# A Nanobody on Riboflavin Kinase: Reading an Interface Mutation by Mutation

Target, riboflavin kinase from Desulfurococcaceae: MYLVLRGEVVEGFGVGAKYVTMPSYNILLTELLDGVPYPGTLNIRINSTYEELVKNCTPSNIKSIVVGGEERGGFYYWFGEILGKENLWVLVTRPHLSKHEPDIIEVLAEENLREKLSLRNGSEITLKIYCGELTSSRK

Binder, the starting nanobody: QVQLVESGGGLVQAEGSLRLSCLVSGDIFSDALLGWYRQAPGKQREFVARISSSGSTKYADSVRGRFTISKDNSKKTLYLQMGSLQPEDTAVYYCRLTYSRIYWGQGTQVTVSS

Structure prediction before any mutation:
Amino acid sequence: MYLVLRGEVVEGFGVGAKYVTMPSYNILLTELLDGVPYPGTLNIRINSTYEELVKNCTPSNIKSIVVGGEERGGFYYWFGEILGKENLWVLVTRPHLSKHEPDIIEVLAEENLREKLSLRNGSEITLKIYCGELTSSRK
Amino acid sequence: QVQLVESGGGLVQAEGSLRLSCLVSGDIFSDALLGWYRQAPGKQREFVARISSSGSTKYADSVRGRFTISKDNSKKTLYLQMGSLQPEDTAVYYCRLTYSRIYWGQGTQVTVSS
């Protein structure tokens, strides 16, 4: 099962770069992407909220990550693709402790997506994200 | 239940060719990101090639021009055509499927003799 999302590229301020480059996060993200992530995220405003997204398309959930012996916040993630002439494989994330508005999700890849796709703030993109199975605990 | 079964490995002389297959059970094949990985003895598992749901491909530099990844959605089968094989290509080759999570096959041995 998958969802197709339309969204708008918005400005981000280094927060994605910071956590992508932290060693414990970088190792995990490198395994998920099967490649070293570009040190930054593409911020996308969707026309719903991440809570609704989690409800309608089950993500993978990393509850926490240990850095230097201390627990840090985890994140939801989905595998997905940016749709276009050629589809680009990406990781879609929402950190549990994100300070972004609820309608913001972060997209990361091996490449700089703004440069690769010639995106600017206000550009529209289409994402296809892959959903996990619903668990019986939801009902 | 998603299961991946690789086949087509074996012993081949240098400069030879092999075609690997990965049969996938389940309905997610057409939508999944599919790939081949390999692990030589004493080395970390490494990326070889992948193909997206739309057919876009990526190759490791070490195999570009020699290997071709493809798939048949009707047969739910992923392929790796390996040409110009060298002893350094000797490894266990794994099929990988990425959808909501990552699935791995059990691997098939490829041995290239000089």

Riboflavin kinase converts riboflavin, vitamin B2, into the cofactor FMN. Every structure and outcome here is a prediction model's opinion of the interface; nothing was measured in a laboratory.

## The site and the starting contacts

What does the nanobody face? The target offers a mixed surface. Acidic residues E31, D34, E81 and E110 lie near the greasy or aromatic L32, F79, W89 and Y130, with one basic residue, K128, at the edge.

In the starting model, binder D31 in CDR1 forms a salt bridge with target K128, and binder R50 and K58 in CDR2 both pair with target E110. Binder S53 hydrogen-bonds to target E81. From CDR3, binder T98 packs against target F79 and W89. Binder numbering simply counts along the chain.

Each variant is compared with the parent sequence, the best design so far, and replaces it only if predicted to be better. Mutations arrive in groups, so an outcome belongs to the group.

## CDR3 and its neighbours

Q: What happens with L33Q, S52Y and R96I? In the parent sequence, binder L33 packs on target W89, S52 grazes E81, and R96 lies lightly against E31, L32 and D34.

A: The variant is predicted to bind far worse. The model gives no reliable pose, so the new contacts are unknown. One likely factor is that R96I removes a positive charge beside the acidic E31 and D34.

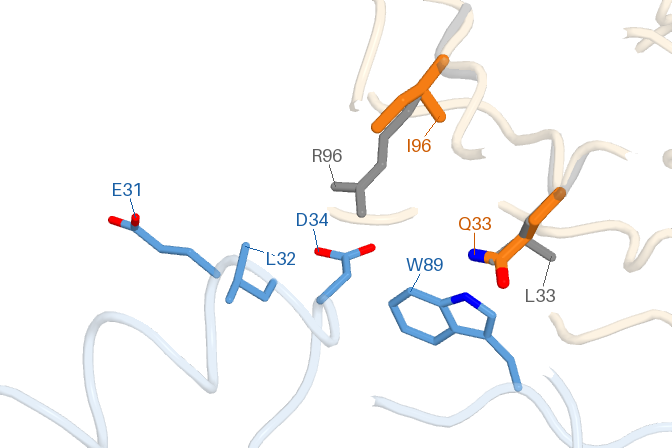
Binder mutations L33Q and R96I near target E31, L32, D34 and W89, with the old side chains gray, the new ones orange and the target's residues blue; the variant is laid onto the earlier design's pose. Each close-up shows one of several predicted models, with close polar atoms joined by dashes; the text counts only contacts that most of the models share.

Q: Now S56D, R96Y and S100G. Binder S56 sits lightly near target E86, and R96 is as before. S100 packs on C131, and its backbone hydrogen-bonds to S60. Does the site accept the trio?

A: These mutations are predicted to be highly damaging, again without a dependable pose. S56D probably contributes by placing a negative charge near the negative E86.

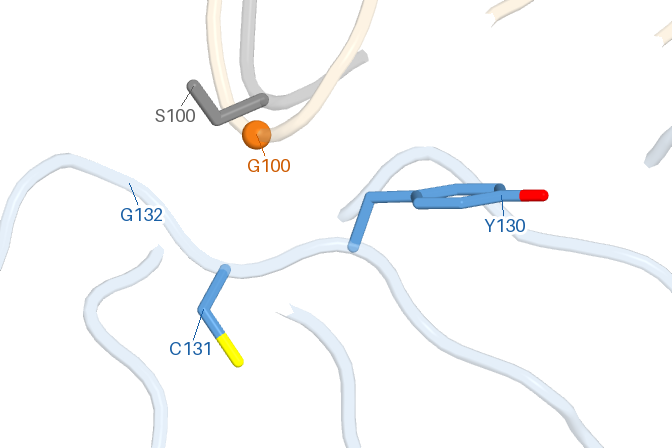
Binder mutation S100G beside target Y130, C131 and G132.

Q: What of R50P, R96Y and S100K? Binder R50 holds its salt bridge with target E110, while R96 and S100 keep the contacts just described.

A: Predicted binding is much weaker, and the interface cannot be modelled with confidence. Proline has no charge to offer E110, which may explain part of the loss.

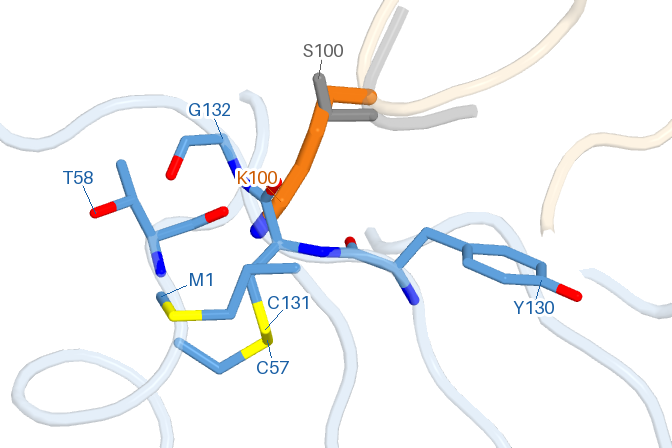
Binder mutation S100K near target C57, Y130, C131 and G132, with the variant laid onto the earlier design's pose.

Q: Consider I28V, S54K and S100A. Binder I28 has no steady target contact, S54 only brushes N87, and S100 has its contacts with S60 and C131.

A: The variant is predicted to be tolerated, with binding about the same, so the parent sequence stays. K54 now packs on N87 and its side chain hydrogen-bonds to the backbone of G84. A100 still packs on C131 but loses the backbone bond to S60. Perhaps the gain and the loss roughly cancel.

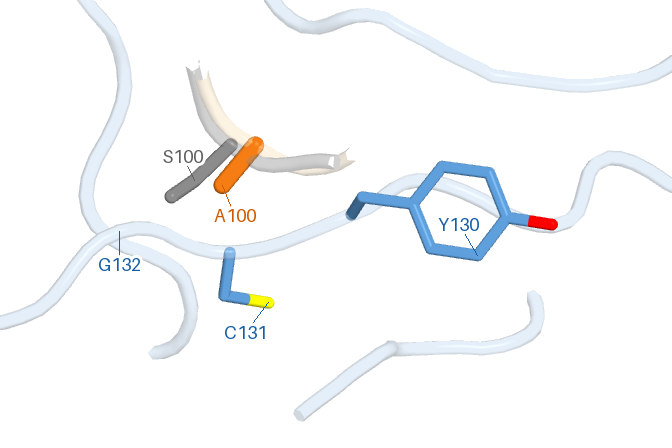
Binder mutation S100A beside target Y130, C131 and G132.

Q: And R50L, S52K and Y99F? Binder R50 pairs with E110, and S52 skims E81. Y99 packs on M1 and Y130, and its side chain hydrogen-bonds to the backbone of M1.

A: Together they are predicted to impair binding, though less drastically than the most harmful groups so far. No trustworthy pose emerges. The likeliest culprit is R50L, which gives up the charge facing E110.

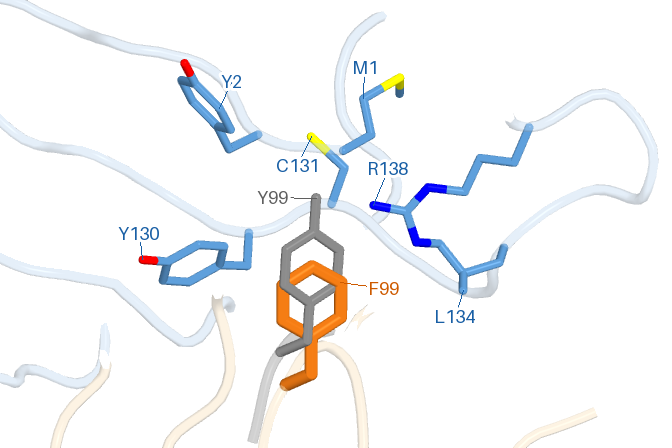
Binder mutation Y99F near target M1, Y2, Y130 and C131.

## CDR1 beside CDR2

Q: How does the site take L33F, R50H and S53D? Binder L33 packs on W89, R50 pairs with E110, and S53 hydrogen-bonds to E81.

A: Badly: the variant is predicted to bind far worse, with no pose to rely on. S53D puts one acid against another, so repulsion from E81 is a reasonable suspect.

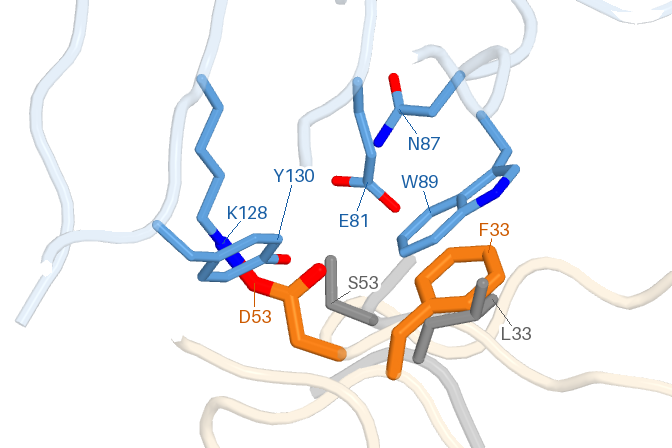
Binder mutations L33F and S53D near target E81, N87, W89, K128 and Y130.

Q: What about D31I, R50I and I102F? Binder D31 forms a salt bridge with K128 and a backbone hydrogen bond to Y130. R50 pairs with E110, and I102 packs on F79.

A: Predicted binding is far weaker, and the new contacts cannot be read. Two charged residues become greasy ones, which probably leaves K128 and E110 without their partners.

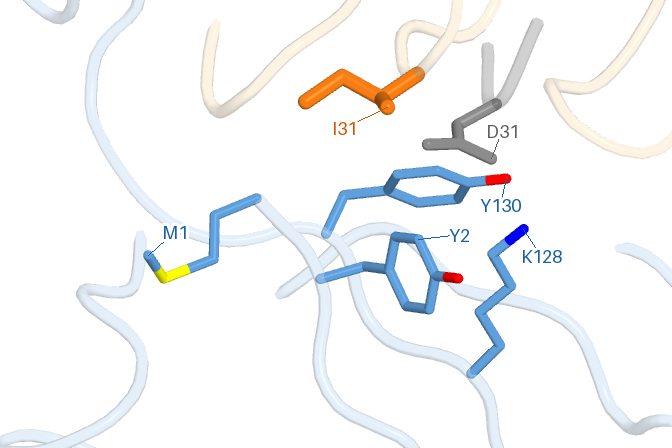
Binder mutation D31I near target M1, Y2, K128 and Y130.

Q: Next, R50I, S52H and S56R. Binder R50 faces E110, S52 lies lightly by E81, and S56 by E86. Could a new arginine at 56 make up for the one removed at 50?

A: Apparently not: the group is predicted to be damaging, if not among the worst. Without a confident pose, the simplest inference is again the lost charge opposite E110.

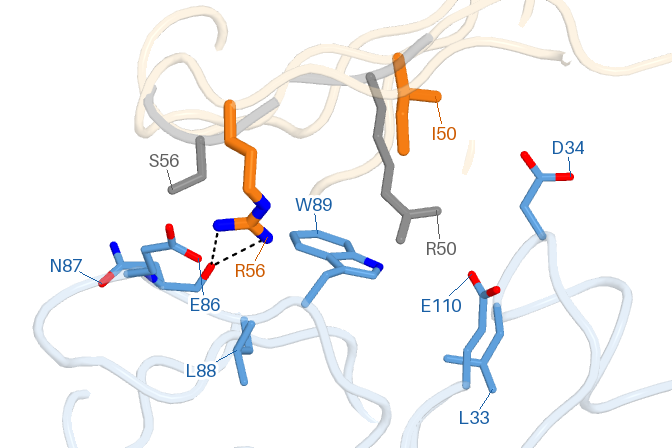
Binder mutations R50I and S56R near target D34, E86, N87, W89 and E110.

## The CDR3 tip and the edge of CDR1

Q: Take S54D, Y99M and S100Q. Binder S54 brushes N87. Y99 packs on M1 and Y130 and bonds to the backbone of M1, while S100 touches C131 and bonds through its backbone to S60.

A: Predicted binding is far stronger, and all three mutations enter the parent sequence. The pose shifts. M99 keeps its packing but not the hydrogen bond. Q100 keeps the backbone bond to S60, packs on P59 and G132, and adds a side-chain hydrogen bond to the backbone of P59. Glutamine's longer polar side chain plausibly helps, though nothing separates it from its companions.

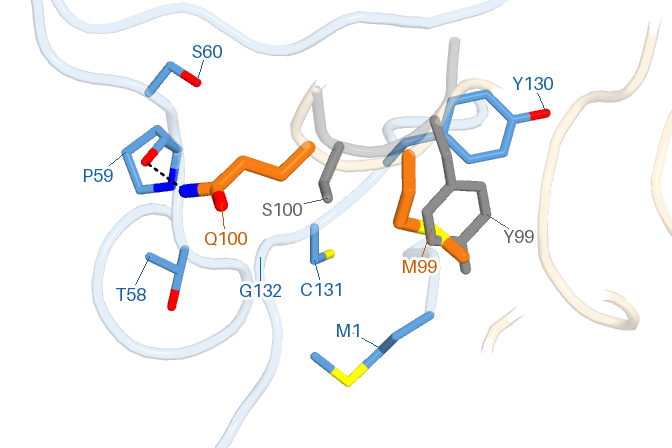
Binder mutations Y99M and S100Q near target M1, P59, S60, Y130 and C131.

Q: From this new parent sequence, what do D31N, D54S and R101S do? Binder D31 now packs on M1 and Y2, D54 lies lightly by N87 and K128, and R101 grazes F79.

A: The variant is predicted to be severely damaging. The pose moves again: N31 hydrogen-bonds to K128, and its backbone to Y130, while S54 and S101 make only slight contacts. Asparagine can bond to K128 but carries no negative charge, which may be part of the answer.

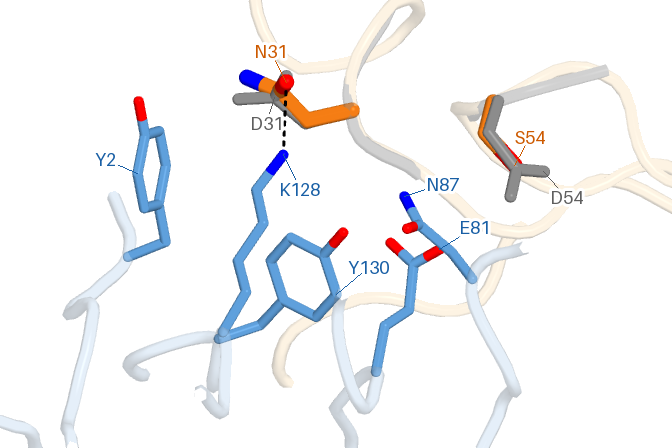
Binder mutations D31N and D54S near target Y2, E81, N87, K128 and Y130, with the old binder laid onto the new pose.

Q: What if position 31 stays acidic but grows longer? The group is D31E, S56N and I102F. Binder D31 packs on M1 and Y2, S56 skims N87, and I102 packs on F79 and W89.

A: This one is predicted to be advantageous, and its mutations are carried forward. E31 forms a salt bridge with K128, N56 packs on E86 and its side chain bonds to the backbone of N87, and F102 packs on L32 and F79. Binder S52 loses hydrogen bonds to E81 and N87. The charge pairing at K128 is a sensible partial explanation.

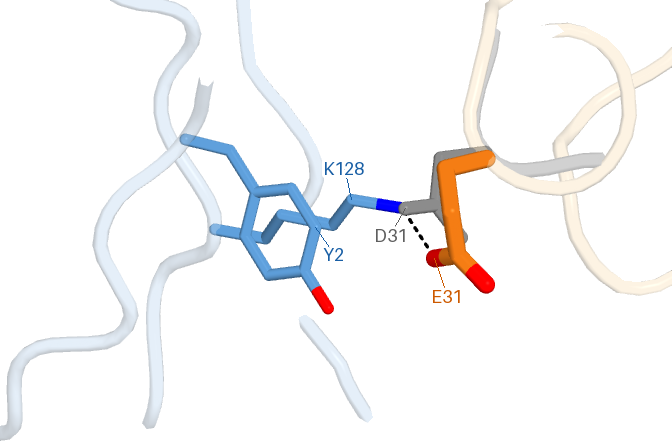
Binder mutation D31E near target Y2 and K128, with the old binder laid onto the new pose.

## The middle of CDR1 and CDR2

Q: Does the updated parent sequence accept E31Q, L34I and R50W? Binder E31 pairs with K128, and L34 grazes W89. R50 forms salt bridges with D34 and E110, packs on W89, and bonds to the backbone of target L33.

A: Binding is predicted to be far worse, with no reliable pose. Tryptophan might suit W89, but it cannot replace arginine's charge beside two acids.

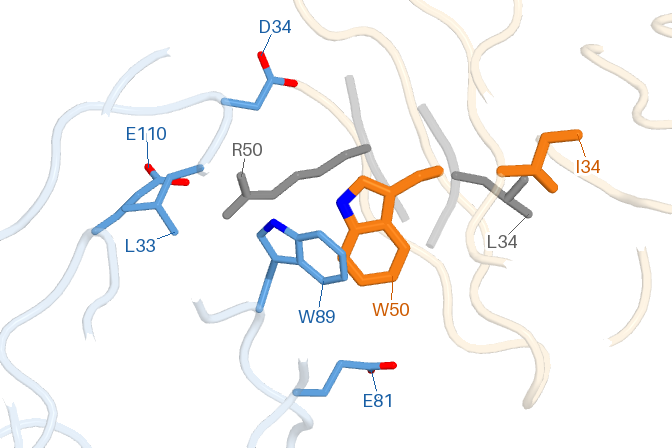
Binder mutations L34I and R50W near target L33, D34, E81, W89 and E110.

Q: What follows from I51V, S52A and D54G? Binder I51 touches W89 lightly, and S52 grazes E81, N87 and W89. D54 packs on N87 and bonds to its backbone, but sits close to the like-charged E81.

A: The group is predicted to impair binding severely. V51 behaves like I51, A52 packs on W89, and G54 merely grazes N87. These modest changes don't explain so large a drop.

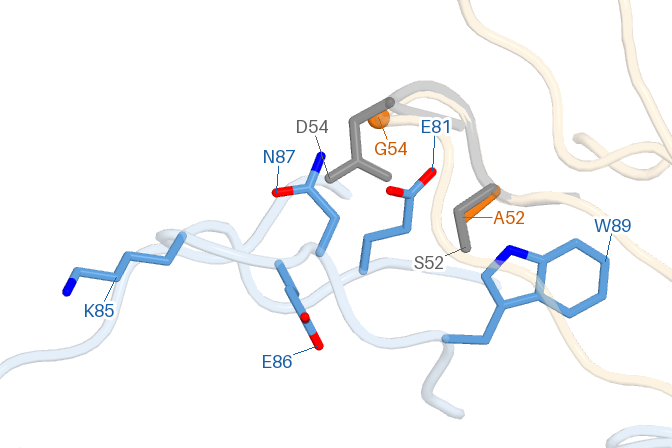
Binder mutations S52A and D54G near target E81, E86, N87 and W89.

Q: Then L33Y, S52T and D54S. Binder L33 packs on E81, W89 and Y130, while S52 and D54 are as just described. What might a tyrosine find here?

A: The variant is predicted to bind better and becomes the parent sequence. Y33 packs on D34 and W89 and hydrogen-bonds to D34. T52 and S54 make only light contacts, and binder R50 loses its salt bridge with D34. Tyrosine's mix of aromatic ring and polar group plausibly suits this spot.

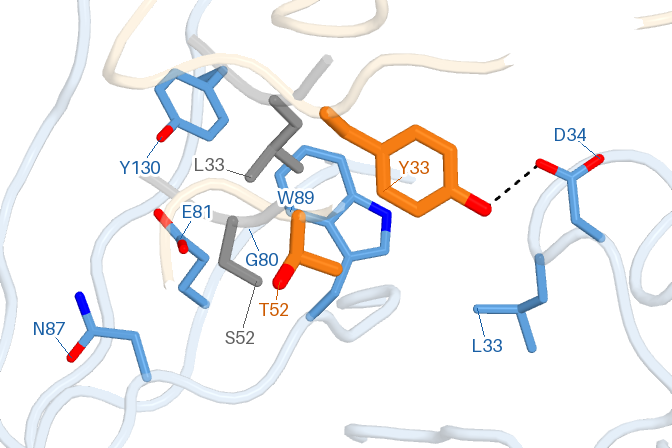
Binder mutations L33Y and S52T near target D34, E81, N87, W89 and Y130.

Q: Are those choices interchangeable with the earlier ones? Y33L, T52S and F102I test this. Binder Y33 contacts D34 and W89, T52 grazes W89, and F102 packs on L32 and F79.

A: The reversal is predicted to be highly damaging. L33 keeps W89 but loses D34, S52 has no steady contact, and I102 keeps only F79. The loss of tyrosine's polar contact is one likely cause, inseparable from the other two changes.

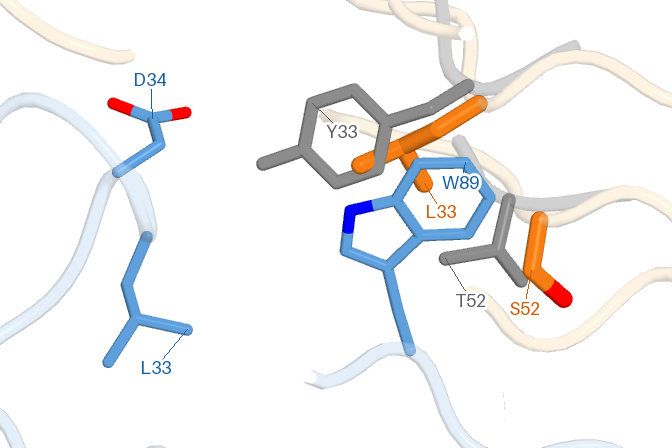
Binder mutations Y33L and T52S near target L33, D34 and W89.

## The whole interface, and what this target wants

The best design overall is the parent sequence that entered that last comparison: QVQLVESGGGLVQAEGSLRLSCLVSGDIFSEAYLGWYRQAPGKQREFVARITSSGNTKYADSVRGRFTISKDNSKKTLYLQMGSLQPEDTAVYYCRLTMQRFYWGQGTQVTVSS

It is predicted to bind far better than the start, and carries D31E, L33Y, S52T, S56N, Y99M, S100Q and I102F. Position 54 is serine again.

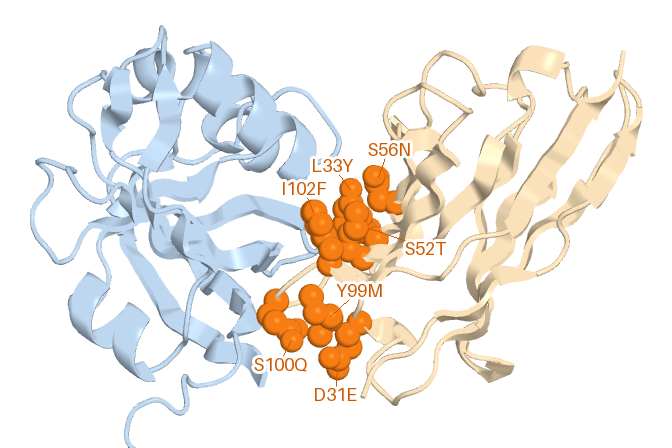
The whole final complex, with the target pale blue, the binder pale orange, and the side chains that differ from the start shown as orange spheres.

What do the predictions favor? First, matched charge. At binder position 31 they favor an acid facing K128, glutamate above all; isoleucine, asparagine and glutamine all appear in much weaker variants. At 96 they favor arginine, which pairs with D34 in the final model. K58, never varied, pairs with E110. Arginine at 50 is best kept, since all five replacements fall in weaker variants, though always in company.

Second, aromatic and greasy contacts, with polarity where it is needed. Tyrosine at 33 serves both W89 and D34; leucine, glutamine and phenylalanine fare less well in their groups. T98, also never varied, covers F79 and W89. Phenylalanine at 102 reaches L32 and F79, but it also appears in one poor variant, so its value depends on context.

Third, a fitted CDR3 tip. Methionine at 99 and glutamine at 100 arrive together in a large predicted gain, so their credit is shared. At 100, alanine is tolerated, while glycine and lysine appear only in poor groups.

What should a designer avoid? The predictions caution against new acids near E81 and E86, as in S53D and S56D, and against bulky or charged residues at 52, where threonine does best. Position 54 gives no clear verdict: aspartate and serine each appear in both better and worse variants.